Biochemist: The target is a bacterial MazF family transcriptional regulator: MAAFGRASVVLVEFPFSDLSKTKLRPAVVLAQANQQDWFLCQITSNAGIDDKAIEIKDTDFVTGSLRQKSFARPDKIFTGHEVLINRRVGILRDDATSKLIEVVVSILRQK

The starting nanobody, numbered sequentially, is: QVQLQESGGGLVQAGGSLRLSCTTSGLTDDIFYLSWFRQAPGEEREFVGAIQIRLNRTDYADSVKGRFTISRDNAKNTFYLQMNSLKTEDTAVYYCAARVPTADPSDYEKDYWGQGTQVTVSS

This is the structural model for those sequences.
């Protein structure tokens, strides 16, 4: 099954500086933006000082894993073309995905 | 899991042309980004250009832009570096590197490198 959609955890081909033009970065698929574009939320292994970061635990997955302590960053959303989604590595439970989306929406509404 | 072999290097006069090949084998379907680098004696390895495979998008270092072109032969798992209007400063060992996903959670990709092929541009 190569399909992905809301709640998928994917590796995205992400462009970087001249020294390392394209890398893979994990992200959560939040919603489809149009036929070929998807709203994505960045995942990091180091939340730093981000007080809005949401830990993604192994128990949050229906299938797959990220194998390291990982955080979704609701303030780091972006649009990605589906060609840049290299592969799916897991699917989050519906409650975990909904929780993340609620935080993203709260940020967008400035609440 | 991916093996790379460069070929096509040699001696060429300034102003001339040369085409390098990078033949890939192993788990080549996972390659999403292929790069060319070069290294002159006593210098650090320098980025030359790359192709982002799924977009068929190429990018080049300023020093070679307009003179070098990357292309691909999917049927033979071979990538090419066409080098035109060669200058003596293009003299170096040229390497290809393939970037693939990895299962390592601390790093999502890994590069595999070829052994290099010598290009010598004489004046």
């Amino acid at each position: 099954m190569a399909a992905f959609g809301r709640a998928s955890v994917v590796l995205v081909e992400f462009p970087f500086s001249d020294l390392s033009k394209t890398k893979l970065r994990p992200a959560v698929v939040l919603a489809q933006a149009n036929q070929q574009d998807w709203f994505l939320c960045q995942i990091t292994s180091n939340a730093g000082i981000d007080d809005k970061a949401i830990e993604i635990k192994d128990t949050d997955f229906v299938t797959g894993s990220l194998r390291q302590k990982s955080f979704a960053r609701p303030d780091k959303i972006f649009t990605g073309h589906e060609v840049l989604i290299n592969r799916r590595v897991g699917i989050l439970r519906d409650d975990a995905t909904s929780k993340l989306i609620e935080v993203v929406v709260s940020i967008l509404r400035q609440k | 899991q991916v093996q790379l072999q460069e070929s096509g290097g040699g001696l060429v006069q300034a102003g001339g042309s040369l085409r390098l090949s990078c033949t890939t084998s192993g788990l080549t379907d996972d390659i999403f980004y292929l790069s060319w680098f070069r290294q002159a004696p006593g210098e650090e390895r320098e980025f030359v250009g790359a192709i982002q495979i799924r977009l068929n998008r190429t990018d080049y270092a300023d020093s070679v832009k307009g003179r070098f072109t990357i292309s691909r032969d999917n049927a033979k798992n071979t990538f090419y570096l066409q080098m035109n209007s060669l200058k003596t400063e293009d003299t170096a060992v040229y390497y290809c590197a393939a970037r693939v996903p990895t299962a390592d959670p601390s790093d999502y990709e890994k590069d595999y490198w070829g052994q290099g092929t010598q290009v010598t541009v004489s004046s």

Structural biologist: Every structure and binding outcome here is a computed prediction, not a measurement.

Biochemist: Would F32→L, R54→K and Y108→T strengthen the nanobody's predicted grip?

Structural biologist: No, the predicted grip is far weaker. The binder's F32 packs against target E13 and L24, R54 hydrogen-bonds to the backbone of target V83 and I85, and Y108 covers target L11, L24 and P26. The candidate cannot be placed reliably, so its new contacts are unknown.

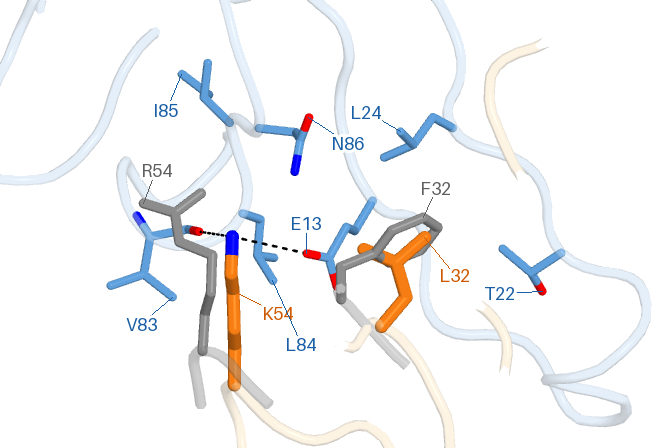
R54→K and F32→L near target E13, L24, V83 and I85, with old side chains gray, new ones orange and target residues blue. The close-ups each come from a single predicted structure, whose polar contacts are dashed; some don't hold up in repeat predictions, and the text doesn't count them.

Biochemist: Is R54→L with Y108→D predicted to bind more weakly or more strongly than the starting design?

Structural biologist: Much more weakly, most likely, with no dependable binding geometry. Leucine cannot make arginine's side-chain hydrogen bonds, and aspartate would bring charge to a hydrophobic patch. Either could be responsible.

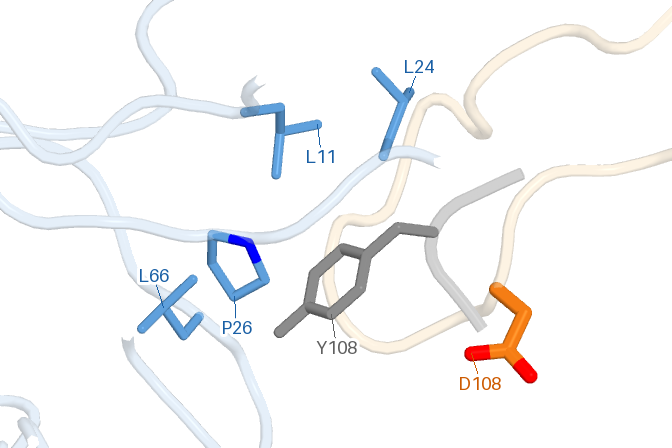
Y108→D, superposed on the parent's pose, near target L11, L24 and P26.

Biochemist: Would you expect Y33→D and S106→Y to destabilise the complex?

Structural biologist: Yes, probably severely, and the binder's position becomes uncertain. Its Y33 rests against target T22, packing that a short, charged aspartate may not replace. S106 has no consistent contact to lose, though tyrosine adds bulk.

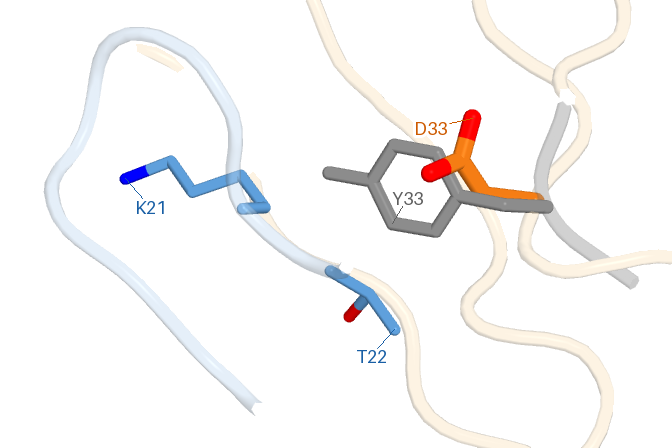
Y33→D, superposed on the parent's pose, near target K21 and T22.

Biochemist: Would F32→L and Y108→W tighten the modelled grip?

Structural biologist: No, predicted binding drops sharply, without a trustworthy pose. Both residues stay hydrophobic, so shape may matter around target L24, which both parent rings touch.

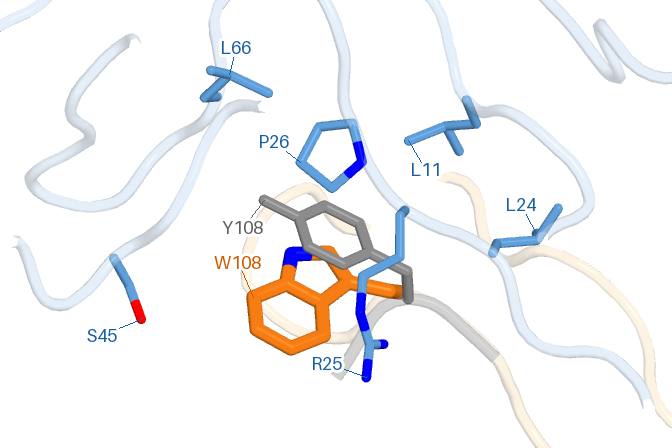
Y108→W, superposed on the parent's pose, near target L11, L24 and P26.

Biochemist: Is predicted binding weaker or stronger with Y33→Q and Q52→Y?

Structural biologist: Weaker, most likely. The mutations put the binder's packing on target T22 and Q52's hydrogen bond to target E13 at risk, but the model is too uncertain to show what replaces them.

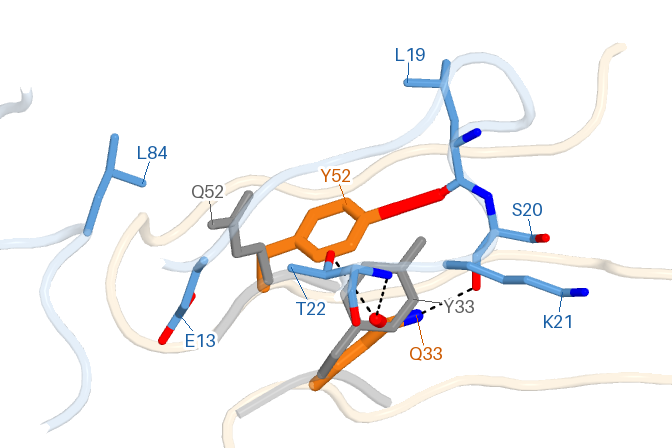
Y33→Q and Q52→Y near target E13 and T22.

Biochemist: Would you expect F32→A, D59→E and P101→V to destabilise the complex?

Structural biologist: Yes, probably greatly, and no convincing pose emerges. Alanine removes F32's ring, while valine replaces a rigid proline lying against target L24 and R87. The binder's D59 has no stable contact, so I suspect the other mutations more.

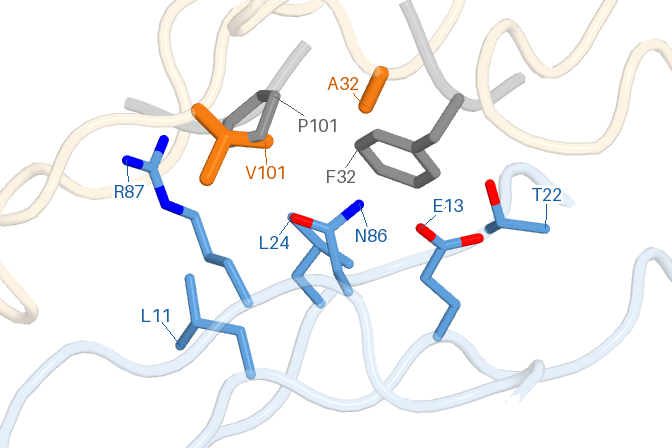
P101→V and F32→A near target E13, L24 and R87.

Biochemist: Would Q52→R and E109→D strengthen the computed grip?

Structural biologist: Yes, predicted binding strengthens, and this becomes the parent sequence. R52 trades the hydrogen bond to target E13 for bonds to T22 and the P15 backbone, and packs against T22. D109 keeps the bond to target L24's backbone, adding packing there and a salt bridge with K23. Arginine's reach and aspartate's shorter side chain may both fit better.

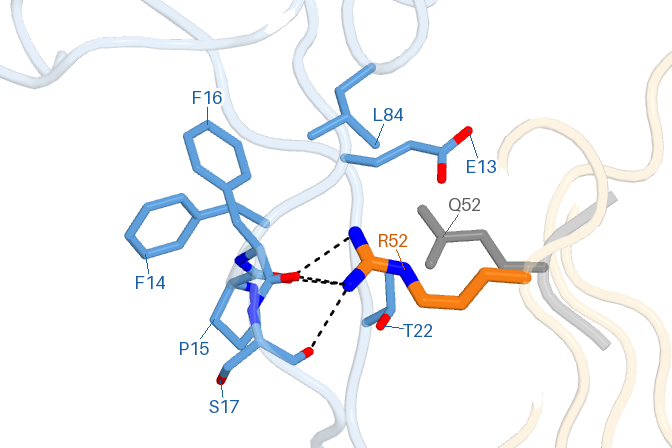
Q52→R near target E13, P15 and T22.

Biochemist: With P101→A, A103→Y and S106→D, is predicted binding weaker or stronger than for that parent?

Structural biologist: Weaker, most likely. Y103 gains a hydrogen bond and packing with target R87, but A101 only grazes target L24 and R87, and the binder's T102 loses a backbone bond to target R67. D106, like the serine, hardly reaches target Q68. Losing proline's packing may outweigh the gain.

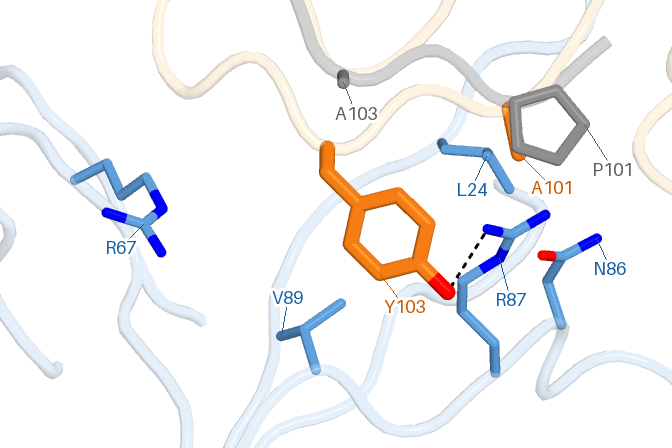
P101→A and A103→Y near target L24, R67 and R87.

Biochemist: Would you expect F32→L, Y33→K and Y108→A to destabilise the complex?

Structural biologist: Yes, probably drastically, leaving no reliable placement. Three aromatic rings disappear together, including Y33, which in this parent also hydrogen-bonds to target S20's backbone. Their contributions cannot be separated.

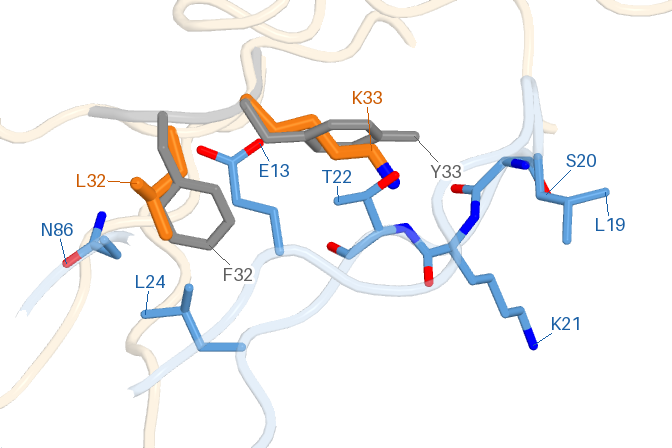
Y33→K and F32→L, superposed on the parent's pose, near target S20, T22 and L24.

Biochemist: Would D30→E, R52→I and Y108→T improve the modelled grip?

Structural biologist: No, it is predicted to be far weaker, with the geometry unresolved. Isoleucine cannot supply R52's hydrogen bonds, and threonine covers much less surface than Y108. Glutamate keeps D30's charge but might shift its salt bridge with target R87.

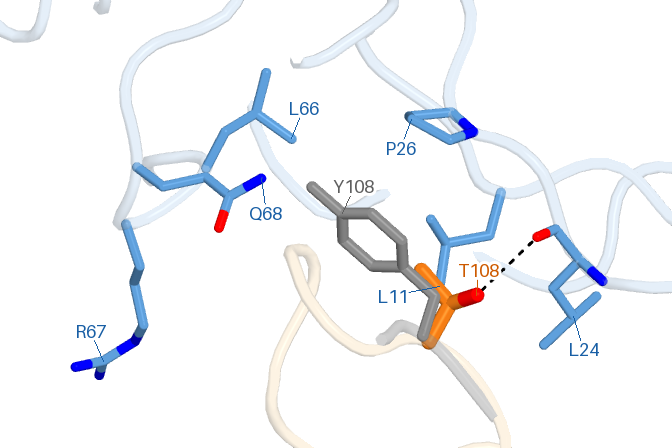
Y108→T near target L11, L24, P26 and R67.

Biochemist: Is the candidate with Y33→L, D59→L and D109→N predicted to be a weaker or stronger binder?

Structural biologist: Stronger, most likely, and all three mutations enter the parent sequence. L33 loses the bond to target S20 but still packs on T22. L59 packs against target L19, which aspartate only brushed. N109 gives up the salt bridge with target K23 while keeping its packing and its bond to L24's backbone, so charge there seems dispensable. Added hydrophobic contact may help, but no mutation is tested alone.

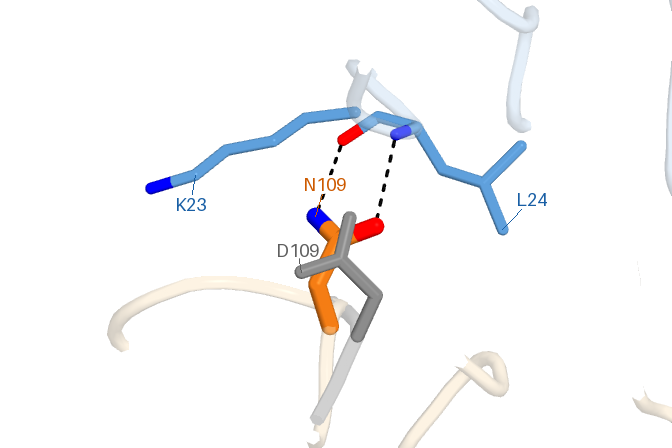
D109→N near target K23 and L24.

Biochemist: Would you expect L33→P, R99→G and S106→R to destabilise the complex?

Structural biologist: Yes, probably severely, and the model finds no credible arrangement. Glycine removes the side chain with which R99 bonds to target T22's backbone, and proline may distort CDR1 beside that same threonine. S106 has little contact to lose.

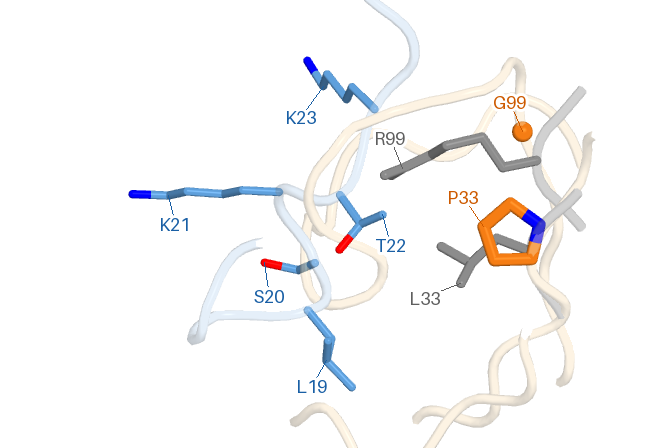
R99→G and L33→P, superposed on the parent's pose, near target T22 and K23.

Biochemist: Would P101→A, A103→G and S106→D strengthen the computed grip?

Structural biologist: No, predicted binding weakens. A101 again loses close packing on target L24 and R87, while G103 and D106 offer little contact. The binder's P105 also loses a backbone bond to target Q68, and D107 its salt bridge with target K23. New packing on target L19 apparently does not compensate.

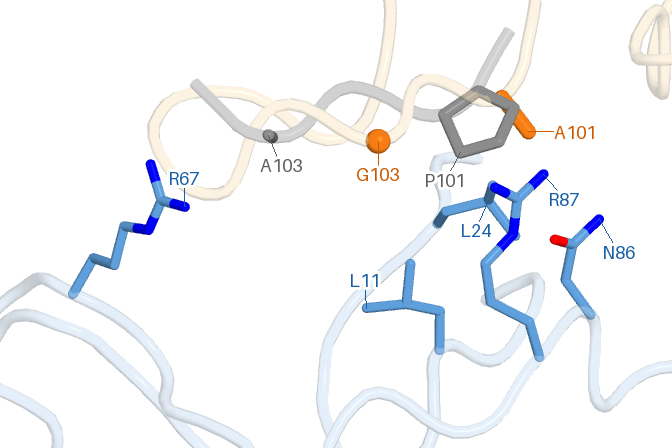
P101→A and A103→G near target L24, R67 and R87.

Biochemist: Would L59→D with P105→S make predicted binding weaker or stronger?

Structural biologist: Stronger, most likely, making this the parent sequence. The restored D59 still packs on target L19, so leucine is apparently not required. S105 surrenders proline's contacts with target R67 and Q68, but the binder's S106 now packs on Q68 and bonds to it through its own backbone, while Y108 bonds to R67's backbone. Removing proline may let CDR3 settle differently.

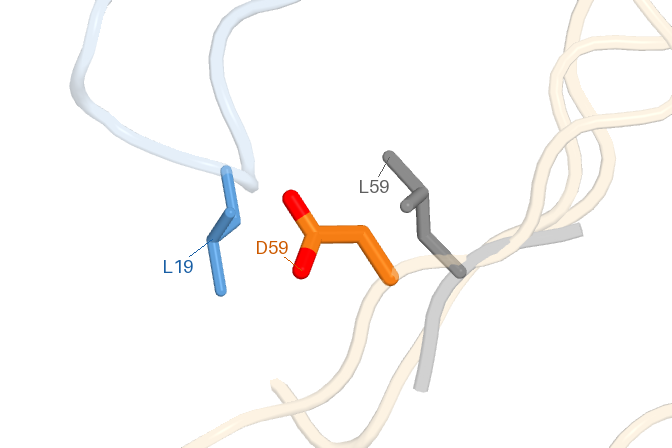
L59→D near target L19.

Biochemist: Would you expect S105→P and S106→D to destabilise the complex?

Structural biologist: Yes, it is likely destabilised. P105 regains contacts with target R67 and Q68, but D106 keeps little of serine's hold on Q68. The binder's Y108 shifts its hydrogen bond from target R67 to L66, and L33 loses its packing on target T22. This fits serine at 105 favouring a better loop arrangement.

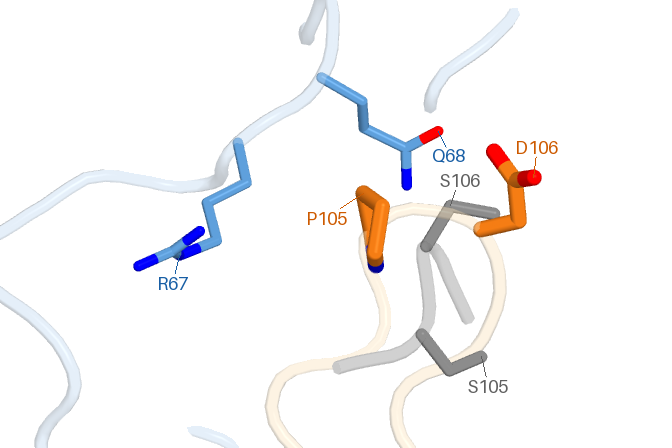
S105→P and S106→D near target R67 and Q68.

Biochemist: Would A103→Y and S106→D strengthen the modelled grip?

Structural biologist: No, predicted binding stays roughly level, so the parent stands. Y103 keeps the backbone bond to target R67 and adds hydrogen bonds to S65 and packing on R67 and V89. D106 retains the backbone bond to target Q68 but loses packing, as does L33 on target T22. Gains and losses may cancel. Since S106→D is tolerated here, proline is the likelier problem in the previous candidate.

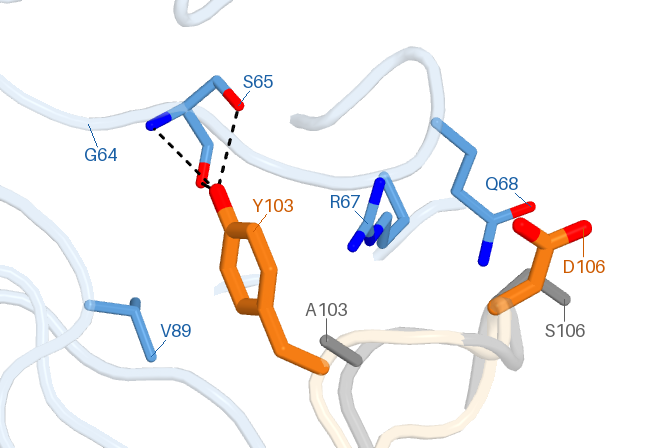
A103→Y and S106→D near target S65, R67, Q68 and V89.

Biochemist: Is L33→E with Y108→V expected to give a weaker or stronger binder?

Structural biologist: Far weaker, most likely, and its pose is unreliable. The parent's Y108 spans target L11, P26, L66 and R67, and valine offers neither that reach nor a hydroxyl. Glutamate also brings charge to where L33 packs on target T22.

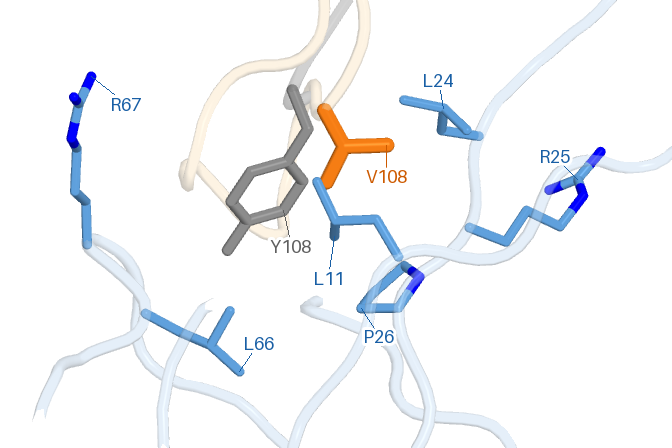
Y108→V near target L11, P26, L66 and R67.

Biochemist: Would you expect A103→R, S105→T and D107→V to destabilise the complex?

Structural biologist: Yes, probably greatly. R103 reaches target S65 and V89 but loses the backbone bond to R67, as Y108 loses its own bond to that residue. T105, like serine, makes only glancing contact. V107 cannot form aspartate's salt bridge with target K23. These polar losses plausibly explain the drop together.

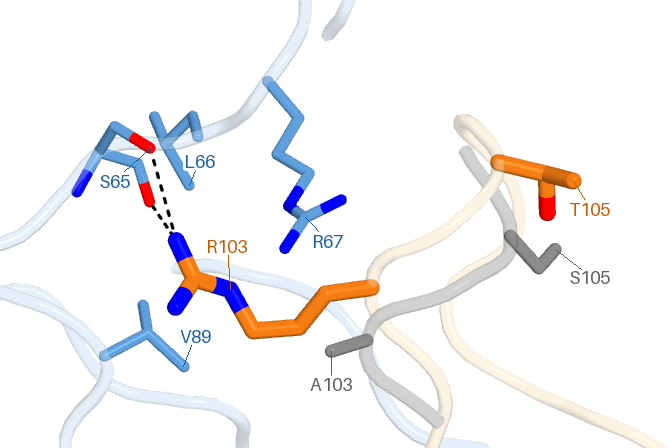
A103→R and S105→T near target S65, R67 and V89.

Biochemist: Which design is best overall?

Structural biologist: The one carrying Y33→L, Q52→R, P105→S and E109→N relative to the start. It is predicted to bind far better, with a moderately confident interface: QVQLQESGGGLVQAGGSLRLSCTTSGLTDDIFLLSWFRQAPGEEREFVGAIRIRLNRTDYADSVKGRFTISRDNAKNTFYLQMNSLKTEDTAVYYCAARVPTADSSDYNKDYWGQGTQVTVSS

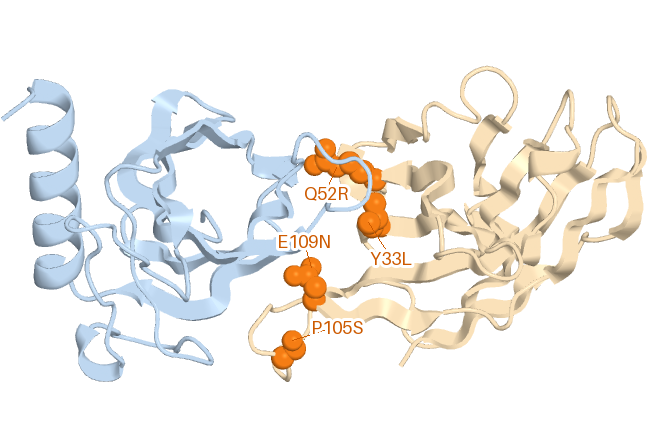
The final complex, with the target pale blue, the binder pale orange and side chains differing from the start as orange spheres.

Biochemist: What does this target want from a binder?

Structural biologist: The predictions favour hydrophobic packing around target L11, L24 and P26, supplied by the binder's F32, P101 and Y108. Around target T22, they favour leucine at 33 and arginines at 52 and 99, with R52 also forming a salt bridge to target E13 in the final model. The binder's R54 and L55 hold the target's V83 to I85 stretch, and its acidic D30 and D107 pair with target R87 and K23. Neutral N109 suffices to bond to target L24's backbone, while serine at 105 seems to help CDR3 hydrogen-bond to target R67 and Q68.

They argue against replacing F32, R54, P101 or Y108, putting charge or proline at 33, or removing R99 or D107. Extra contacts from bulky residues at 103 bring no net predicted gain. Every candidate combines mutations, so these preferences for individual positions remain inferences.